# Mutations in a minibinder against a haloacid dehalogenase

The target is a haloacid dehalogenase from Paenibacillaceae.

Target sequence: MYKAVFLDFYGTLVHDDDVFIEEICKNILTSTSIQTTTKDIGRYWWDSFSKTFYSSYGDNFKTQREIELCSLEDTIAFYKSYENPKVLSEILYDYWKYPQLFEDTNIFLGSISTPKIILSNIDRNDIQSAINHNGLSFENVITSEDVKSYKPRPEMFQKALAEYNLKPIEVLHVGDSLTSDVAGAQNAGIKVAWINRKNKELPQNYSPDYIVNSLNELIPLLRN

Starting binder sequence: MDYDSYRYTAGDKDKPFSGMDDVFKQYLDIDEDDELIVYFLADDLFAVEDKNGNKAYFYRSWPR

Predicted starting complex, target first:
Amino acid sequence: MYKAVFLDFYGTLVHDDDVFIEEICKNILTSTSIQTTTKDIGRYWWDSFSKTFYSSYGDNFKTQREIELCSLEDTIAFYKSYENPKVLSEILYDYWKYPQLFEDTNIFLGSISTPKIILSNIDRNDIQSAINHNGLSFENVITSEDVKSYKPRPEMFQKALAEYNLKPIEVLHVGDSLTSDVAGAQNAGIKVAWINRKNKELPQNYSPDYIVNSLNELIPLLRN
Amino acid sequence: MDYDSYRYTAGDKDKPFSGMDDVFKQYLDIDEDDELIVYFLADDLFAVEDKNGNKAYFYRSWPR
């Protein structure tokens, strides 16, 4: 059976920040003279964010907060909004520090004895706050900031395997992101369970090893 | 079906989704001189088509 489980955090163990992304977009909408929608604002922001995010590794590495603020500044400027980017960003940063658990998280974590290692695309101080806030405990936490690289790039997966002397076949990775978690883990030779929290259709280019809708469905795979 | 779409050269530094090349290459056959087509299928879903007509699909999720 698996010797360790690698766990994504935001969107997997705690709710993601989509609600707060929408809130920020609504604030921009109410403060712009440009005719638009929250969906268009969100799309613009995502495009700006992702351009920096996917090139953010090695000497070019930027933290989540740096990418988020820079892309939000770009978005506010494009829509000629009078919102203060630093003030709006605090909505996200507060959530990153104090996120809400999914209802199944505590039961899942308490039901398996398999060593649990967090692999998360987040700044270290934010996830440390989130872990403390929710009273959680893990074998280790590895962040994008620690490795100066983001999933789906291999560096985070490789660090976790090497640090714990694990072969890829000995590990199950669990995450809600088809790109960061499913594609990233499989590209590193690691079996992956896609946790489909939002009941989305699986596009044909993805082939996760397991598909679940809740963490409880994973307990039989991880019993020791 | 009619989709909003656009074309770009894979090697252009100012292209849309410029930071996603390695993700696209995991599913598609892409060289720098290739023309790619992006289709906007839904608010949070897009597809990229390579020179051979192969498509890969991606959600706009926030990567945390």

All structures and outcomes described here come from computation, and none has been measured experimentally.

## Round 1: G19R, Q26I and D44T

After G19R, Q26I and D44T, predicted binding is far worse than that of the parent, the best design so far. In a binder loop, R19 reaches the target's Y54 and S55, hydrogen bonding to the latter. However, I26 in the binder's helix cannot keep glutamine's hydrogen bond to the backbone of target A183, and neutral T44 loses the salt bridge to target K200. These polar losses may outweigh the gain.

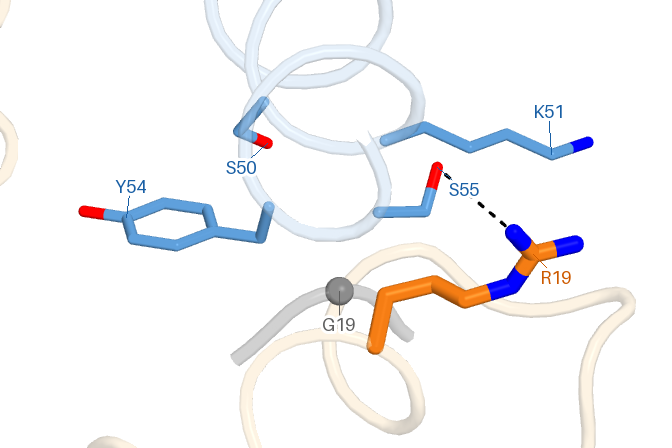
G19R near target S50, K51, Y54 and S55, with the old side chain in gray, the new one in orange and target residues in blue. The close-ups each come from a single predicted structure, whose polar contacts are dashed; some don't hold up in repeat predictions, and the text doesn't count them.

## Round 2: M20I and P63L

If tested, M20I with P63L is expected to come out far behind the parent. Methionine at loop position 20 rests against target W46 and Y54, whereas the shorter, branched isoleucine meets Y54 and P152. Near the C-terminus, L63 exchanges target F49 for Y54, and the binder's V23 loses both Y54 and T179. This aromatic surface seems sensitive to side-chain shape.

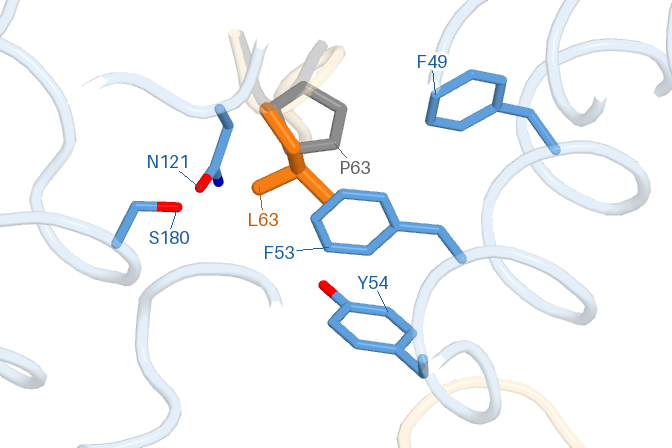
P63L with target F49, F53, Y54 and N121.

## Round 3: Q26L, D43A and P63T

With Q26L, D43A and P63T, predicted binding suffers greatly. The variant cannot be placed reliably on the target, so its contacts are unknown. It removes a hydrogen-bonding glutamine, an aspartate paired with target K39 and R43, and a proline lying against target F49 and F53. Any of these could matter.

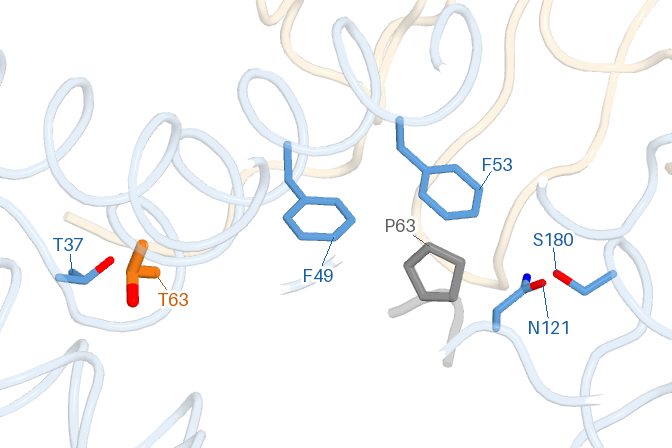
P63T near target F49 and F53, with the variant laid onto the earlier design's pose.

## Round 4: D22L, Y27S and F58K

In the D22L, Y27S and F58K variant, the modelled association is weaker than in the parent. In the helix, L22 trades a salt bridge with target R153 for contact with P152, while S27 is too small to cover target N205 and Y206 as tyrosine does. K58, on the last strand, gains a hydrogen bond to target T179, apparently insufficient compensation.

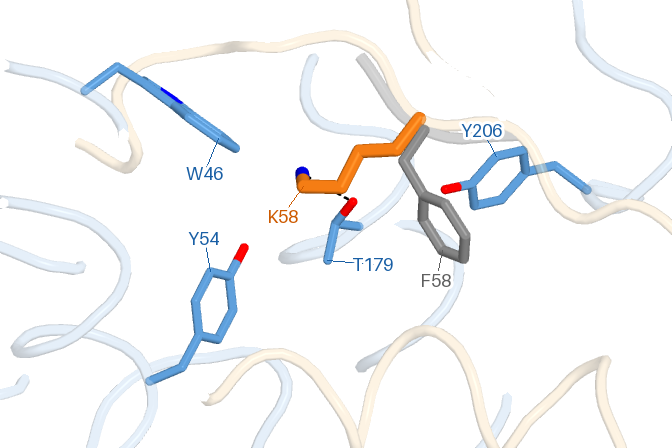
F58K with target W46, Y54, T179 and Y206.

## Round 5: S18Y, A56E and R64Q

Predicted binding after S18Y, A56E and R64Q is far worse than the parent's. Y18 only grazes the target, and E56 meets target N205 just as alanine does. The clearest change is at the C-terminus, where glutamine still touches target W96 but lacks the charge to pair with target D17. The binder's salt bridges from D43 to target R43 and from R60 to target D47 also disappear.

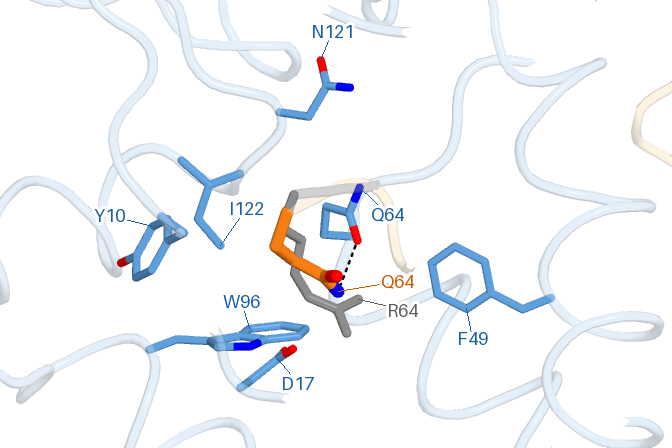
R64Q among target Y10, D17, Q64, W96 and I122.

## Round 6: D22E, A56N and Y57M

A variant carrying D22E, A56N and Y57M is predicted to fall behind the parent. Although still acidic, E22 lies against target Y54 instead of pairing with R153. On the last strand, N56 retains target N205, while M57 keeps P203 and the backbone bond to N205 but loses Q204 and Y206. The binder's R60 also loses target D47, so no single cause stands out.

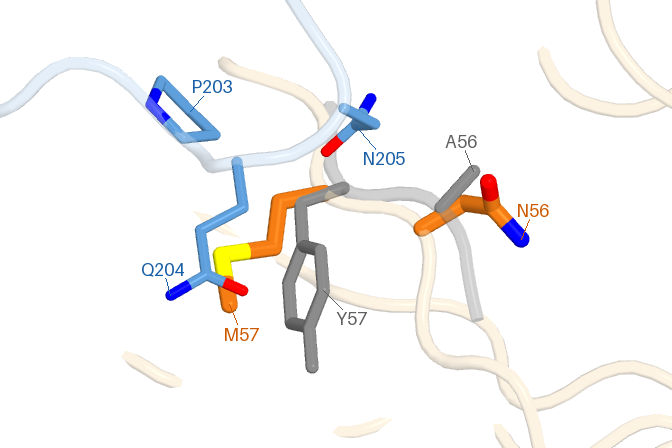
Y57M and A56N beside target P203, Q204 and N205.

## Round 7: S18D, Y27S and Y59G

With S18D, Y27S and Y59G, computed binding deteriorates sharply, and no dependable binding arrangement emerges. In the parent, S18 is peripheral, but Y27 covers target N205 and Y206, and Y59 lies against target L178, K200 and P203 while hydrogen bonding to the backbone of E201. Removing both rings probably strips this region of support, and glycine may also loosen the strand.

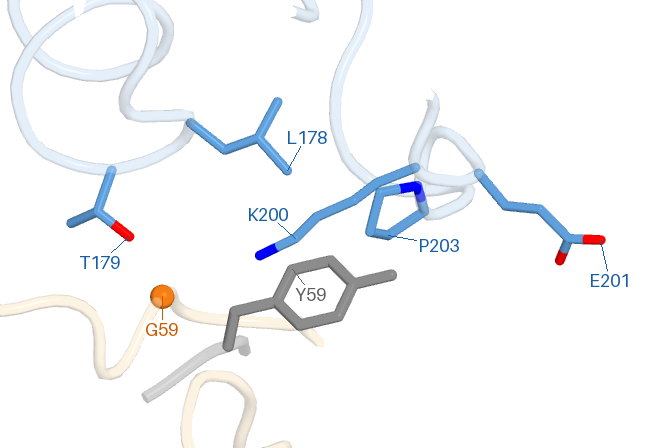
Y59G with target L178, K200, E201 and P203.

## Round 8: K15A, Y27F and R60M

The K15A, Y27F and R60M variant is predicted to hold the target more strongly than the parent does. Loop residue R60 forms a salt bridge with target D47 but also sits near the positive R43. Methionine gives up the bridge and preserves packing against R43 and W46, plausibly relieving repulsion. F27 keeps tyrosine's contacts without the hydroxyl.

The binder's D14 and A15 now form backbone hydrogen bonds with target K51, and F17 forms one with target D47. Credit cannot be divided among the mutations, and all three are carried forward.

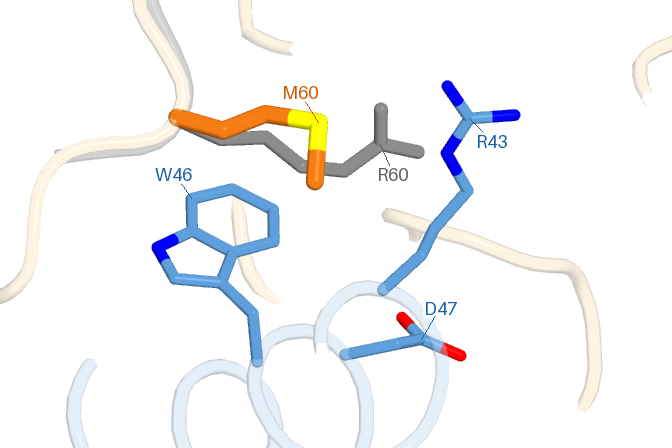
R60M beside target R43, W46 and D47.

## Round 9: A15T and R64V

After A15T and R64V, predicted binding is worse than that of the new parent. Threonine, branched next to the backbone, may disturb its loop, since the bonds from binder residues 14, 15 and 17 to target K51 and D47 vanish. V64 touches target Y10 and W96 but cannot supply arginine's salt bridge to D17 or hydrogen bond to target Q64.

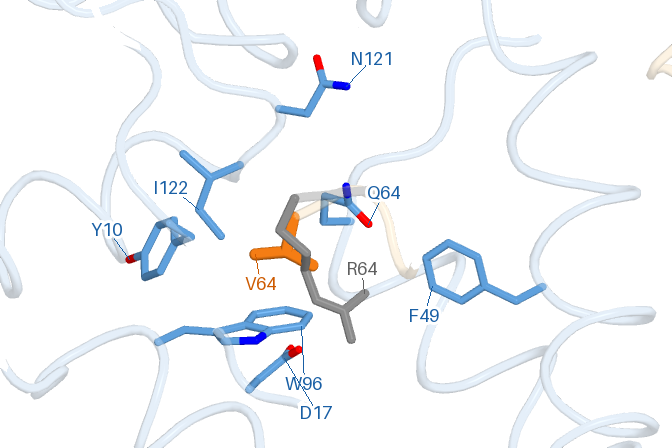
R64V among target Y10, D17, Q64 and W96.

## Round 10: A42E, F58L and S61L

If tested, A42E, F58L and S61L together are expected to trail the parent. E42 makes no lasting contact and L58 remains marginal. In the terminal loop, L61 keeps the backbone bond to target W46 and adds contact with S177. Meanwhile, the binder's D43 and D44 lose their salt bridges to target K39 and K200, perhaps because another adjacent acid unsettles their loop.

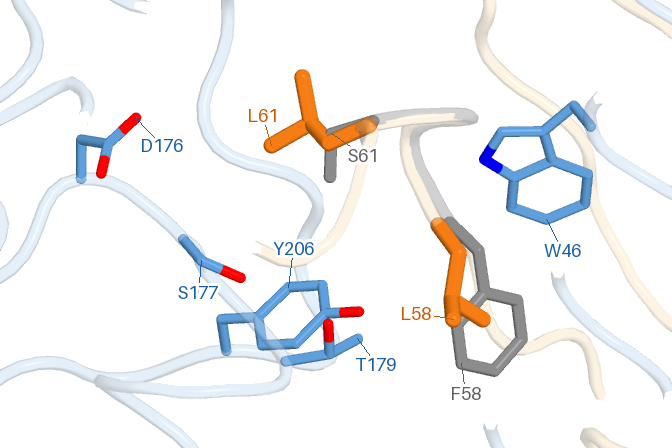
S61L and F58L with target W46, S177, T179 and Y206.

## Round 11: D2Q, D14K and R64T

With D2Q, D14K and R64T, predicted binding suffers. Position 2 stays clear of the target. K14 loses the backbone bond to target K51, possibly through repulsion between the lysines. T64 still touches target W96, but is too short and uncharged to reproduce arginine's bonds to target D17 and Q64.

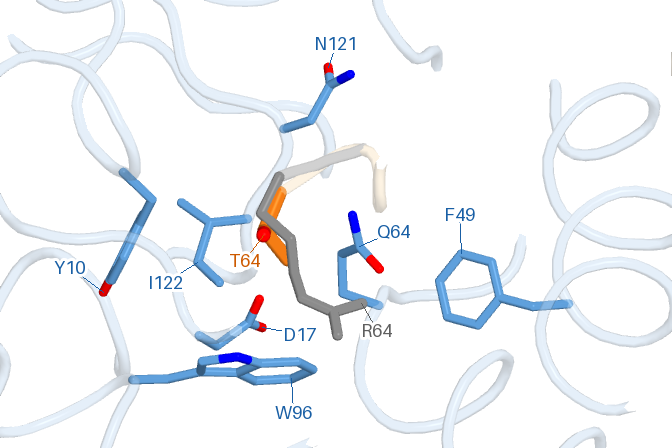
R64T with target D17, Q64 and W96.

## Round 12: S18V, D44T and R64T

In the S18V, D44T and R64T variant, modelled binding is much weaker than in the parent. V18 leans against target K51, but the binder's D14 and A15 lose their backbone bonds to that lysine. The threonines remove the salt bridges to target K200 and D17, and this combined loss of polar anchors could explain the large decline.

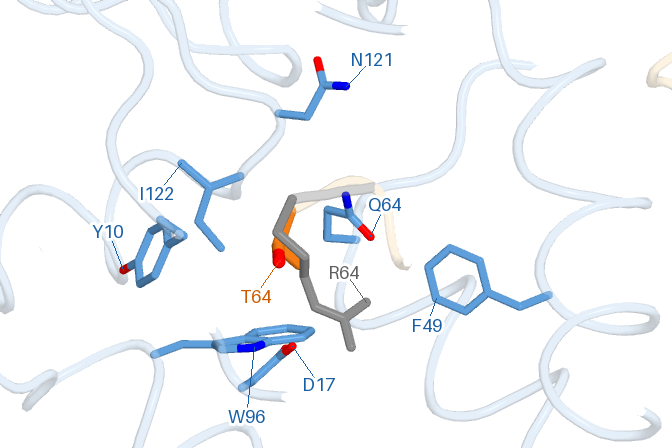
R64T near target Y10, D17, Q64 and W96.

## Round 13: F40L and Y57E

Predicted binding after F40L and Y57E is better than the parent's. On the second strand, L40 keeps its contact with target R43, and nearby binder D43 gains a backbone hydrogen bond to that arginine. E57 retains target P203 and the backbone bond to N205 but loses Q204 and Y206, as methionine did in round 6. The contacts do not clearly explain the gain. Both mutations pass into the parent.

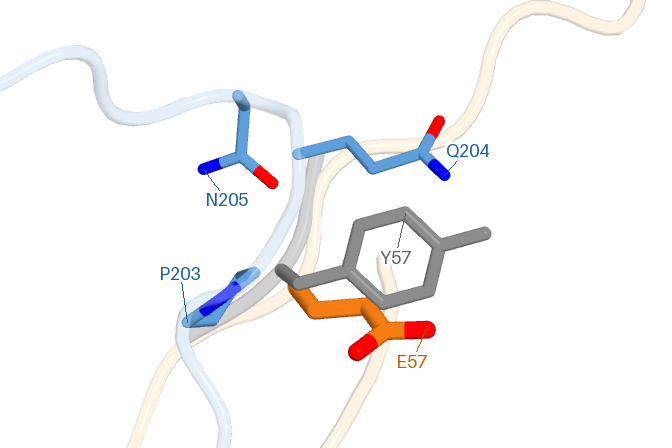
Y57E beside target P203, Q204 and N205.

## Round 14: S18Y, F27L and S61G

The combination of S18Y, F27L and S61G is predicted to finish far behind the parent. Y18 meets target K51, and G61 preserves the backbone bond to W46. L27, however, scarcely reaches target N205 and Y206, suggesting that this helix position needs a ring's breadth. The binder's Q26 also loses the hydrogen bond it now makes to target N187, and F46 separates from target W46.

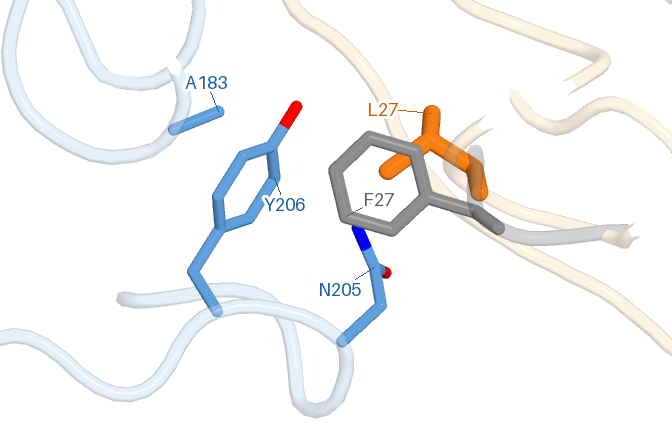
F27L with target A183, N205 and Y206.

## Round 15: K13D, Q26R and M60K

With K13D, Q26R and M60K, computed binding declines. Position 13 remains peripheral, and R26 bonds to the backbone of target A183 instead of to N187. K60 keeps target W46 but loses R43, as expected if a positive charge is unwelcome there. The backbone bond between binder D43 and target R43 also goes.

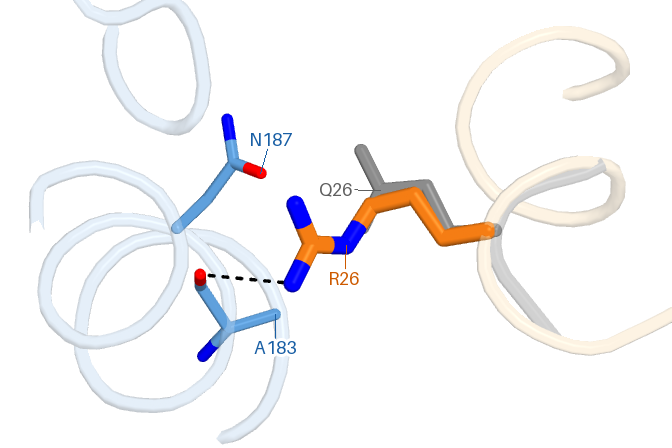
Q26R near target A183 and N187.

## Round 16: D14L, F46G and E57A

The D14L, F46G and E57A variant has a weaker predicted grip than the parent. L14 forms a backbone bond with target K51, and A57 retains glutamate's contacts. The likeliest cause is G46, which removes the third strand's aromatic contact with target W46 and may destabilize the sheet. The binder's M60 also loses target R43.

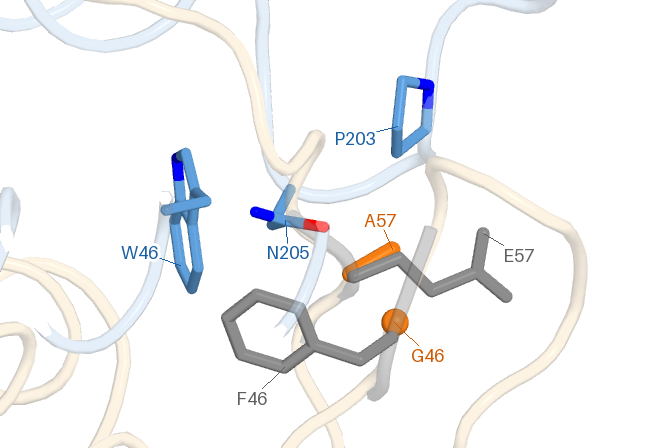
E57A and F46G with target W46, P203 and N205.

## Round 17: D4E, S5T and S61E

After D4E, S5T and S61E, predicted binding is better than that of the parent. Glutamate's extra length lets E4, near the N-terminus, form a salt bridge with target R43, while T5 stays off the interface. E61 keeps the backbone bond to target W46 and adds hydrogen bonds to S177 and the backbone of L178 and T179. Such a site suits a carboxylate, and neither leucine nor glycine could supply these bonds. Either glutamate may drive the gain, and all three mutations are retained.

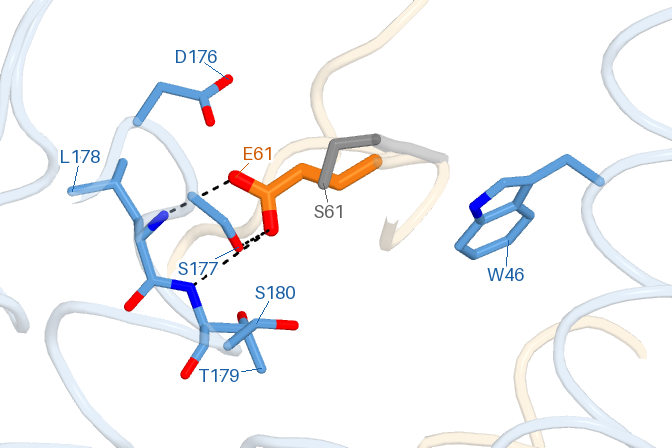
S61E with target W46, S177, L178 and T179.

## The resulting design

The best design combines D4E, S5T, K15A, Y27F, F40L, Y57E, R60M and S61E. Its interface is modelled with confidence, and it is predicted to bind far better than the starting design.

Final binder sequence: MDYETYRYTAGDKDAPFSGMDDVFKQFLDIDEDDELIVYLLADDLFAVEDKNGNKAEFYMEWPR

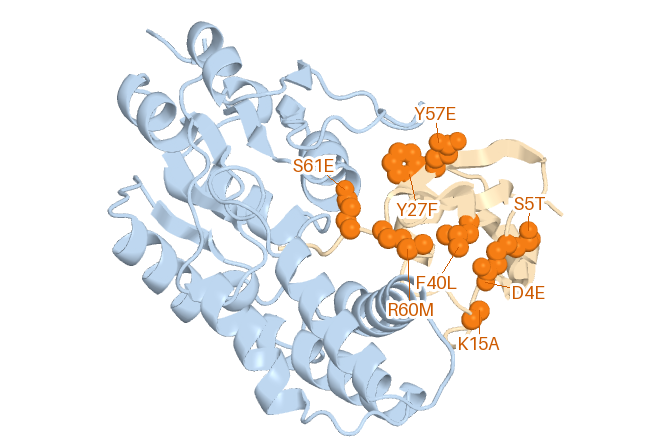
The whole final complex, with the target in pale blue, the binder in pale orange and side chains that differ from the start as orange spheres.

## What the target wants from a binder

The predictions favor hydrophobic coverage of the target's aromatic surface, with binder F17, M20, F46 and M60 around W46, V23 against Y54, and W62 and P63 against F49. A second patch, spanning target L178 and K200 to Y206, appears to need rings at binder positions 27 and 59. Position 57 bonds there through its backbone and can do without a ring.

Around these patches, the predictions favor acids at binder positions 4, 43 and 44, facing target R43, K39 and K200, and glutamate at 61 for target S177 to T179. They also favor arginine at 64 for target D17, glutamine at 26 for N187 and alanine at 15 beside K51.

Because mutations always come in groups, these preferences remain inferences. The changes to avoid appear to be a positive charge at binder position 60, loss of the rings at 27, 46 or 59, replacement of M20 or P63, and neutral residues at 44 or 64.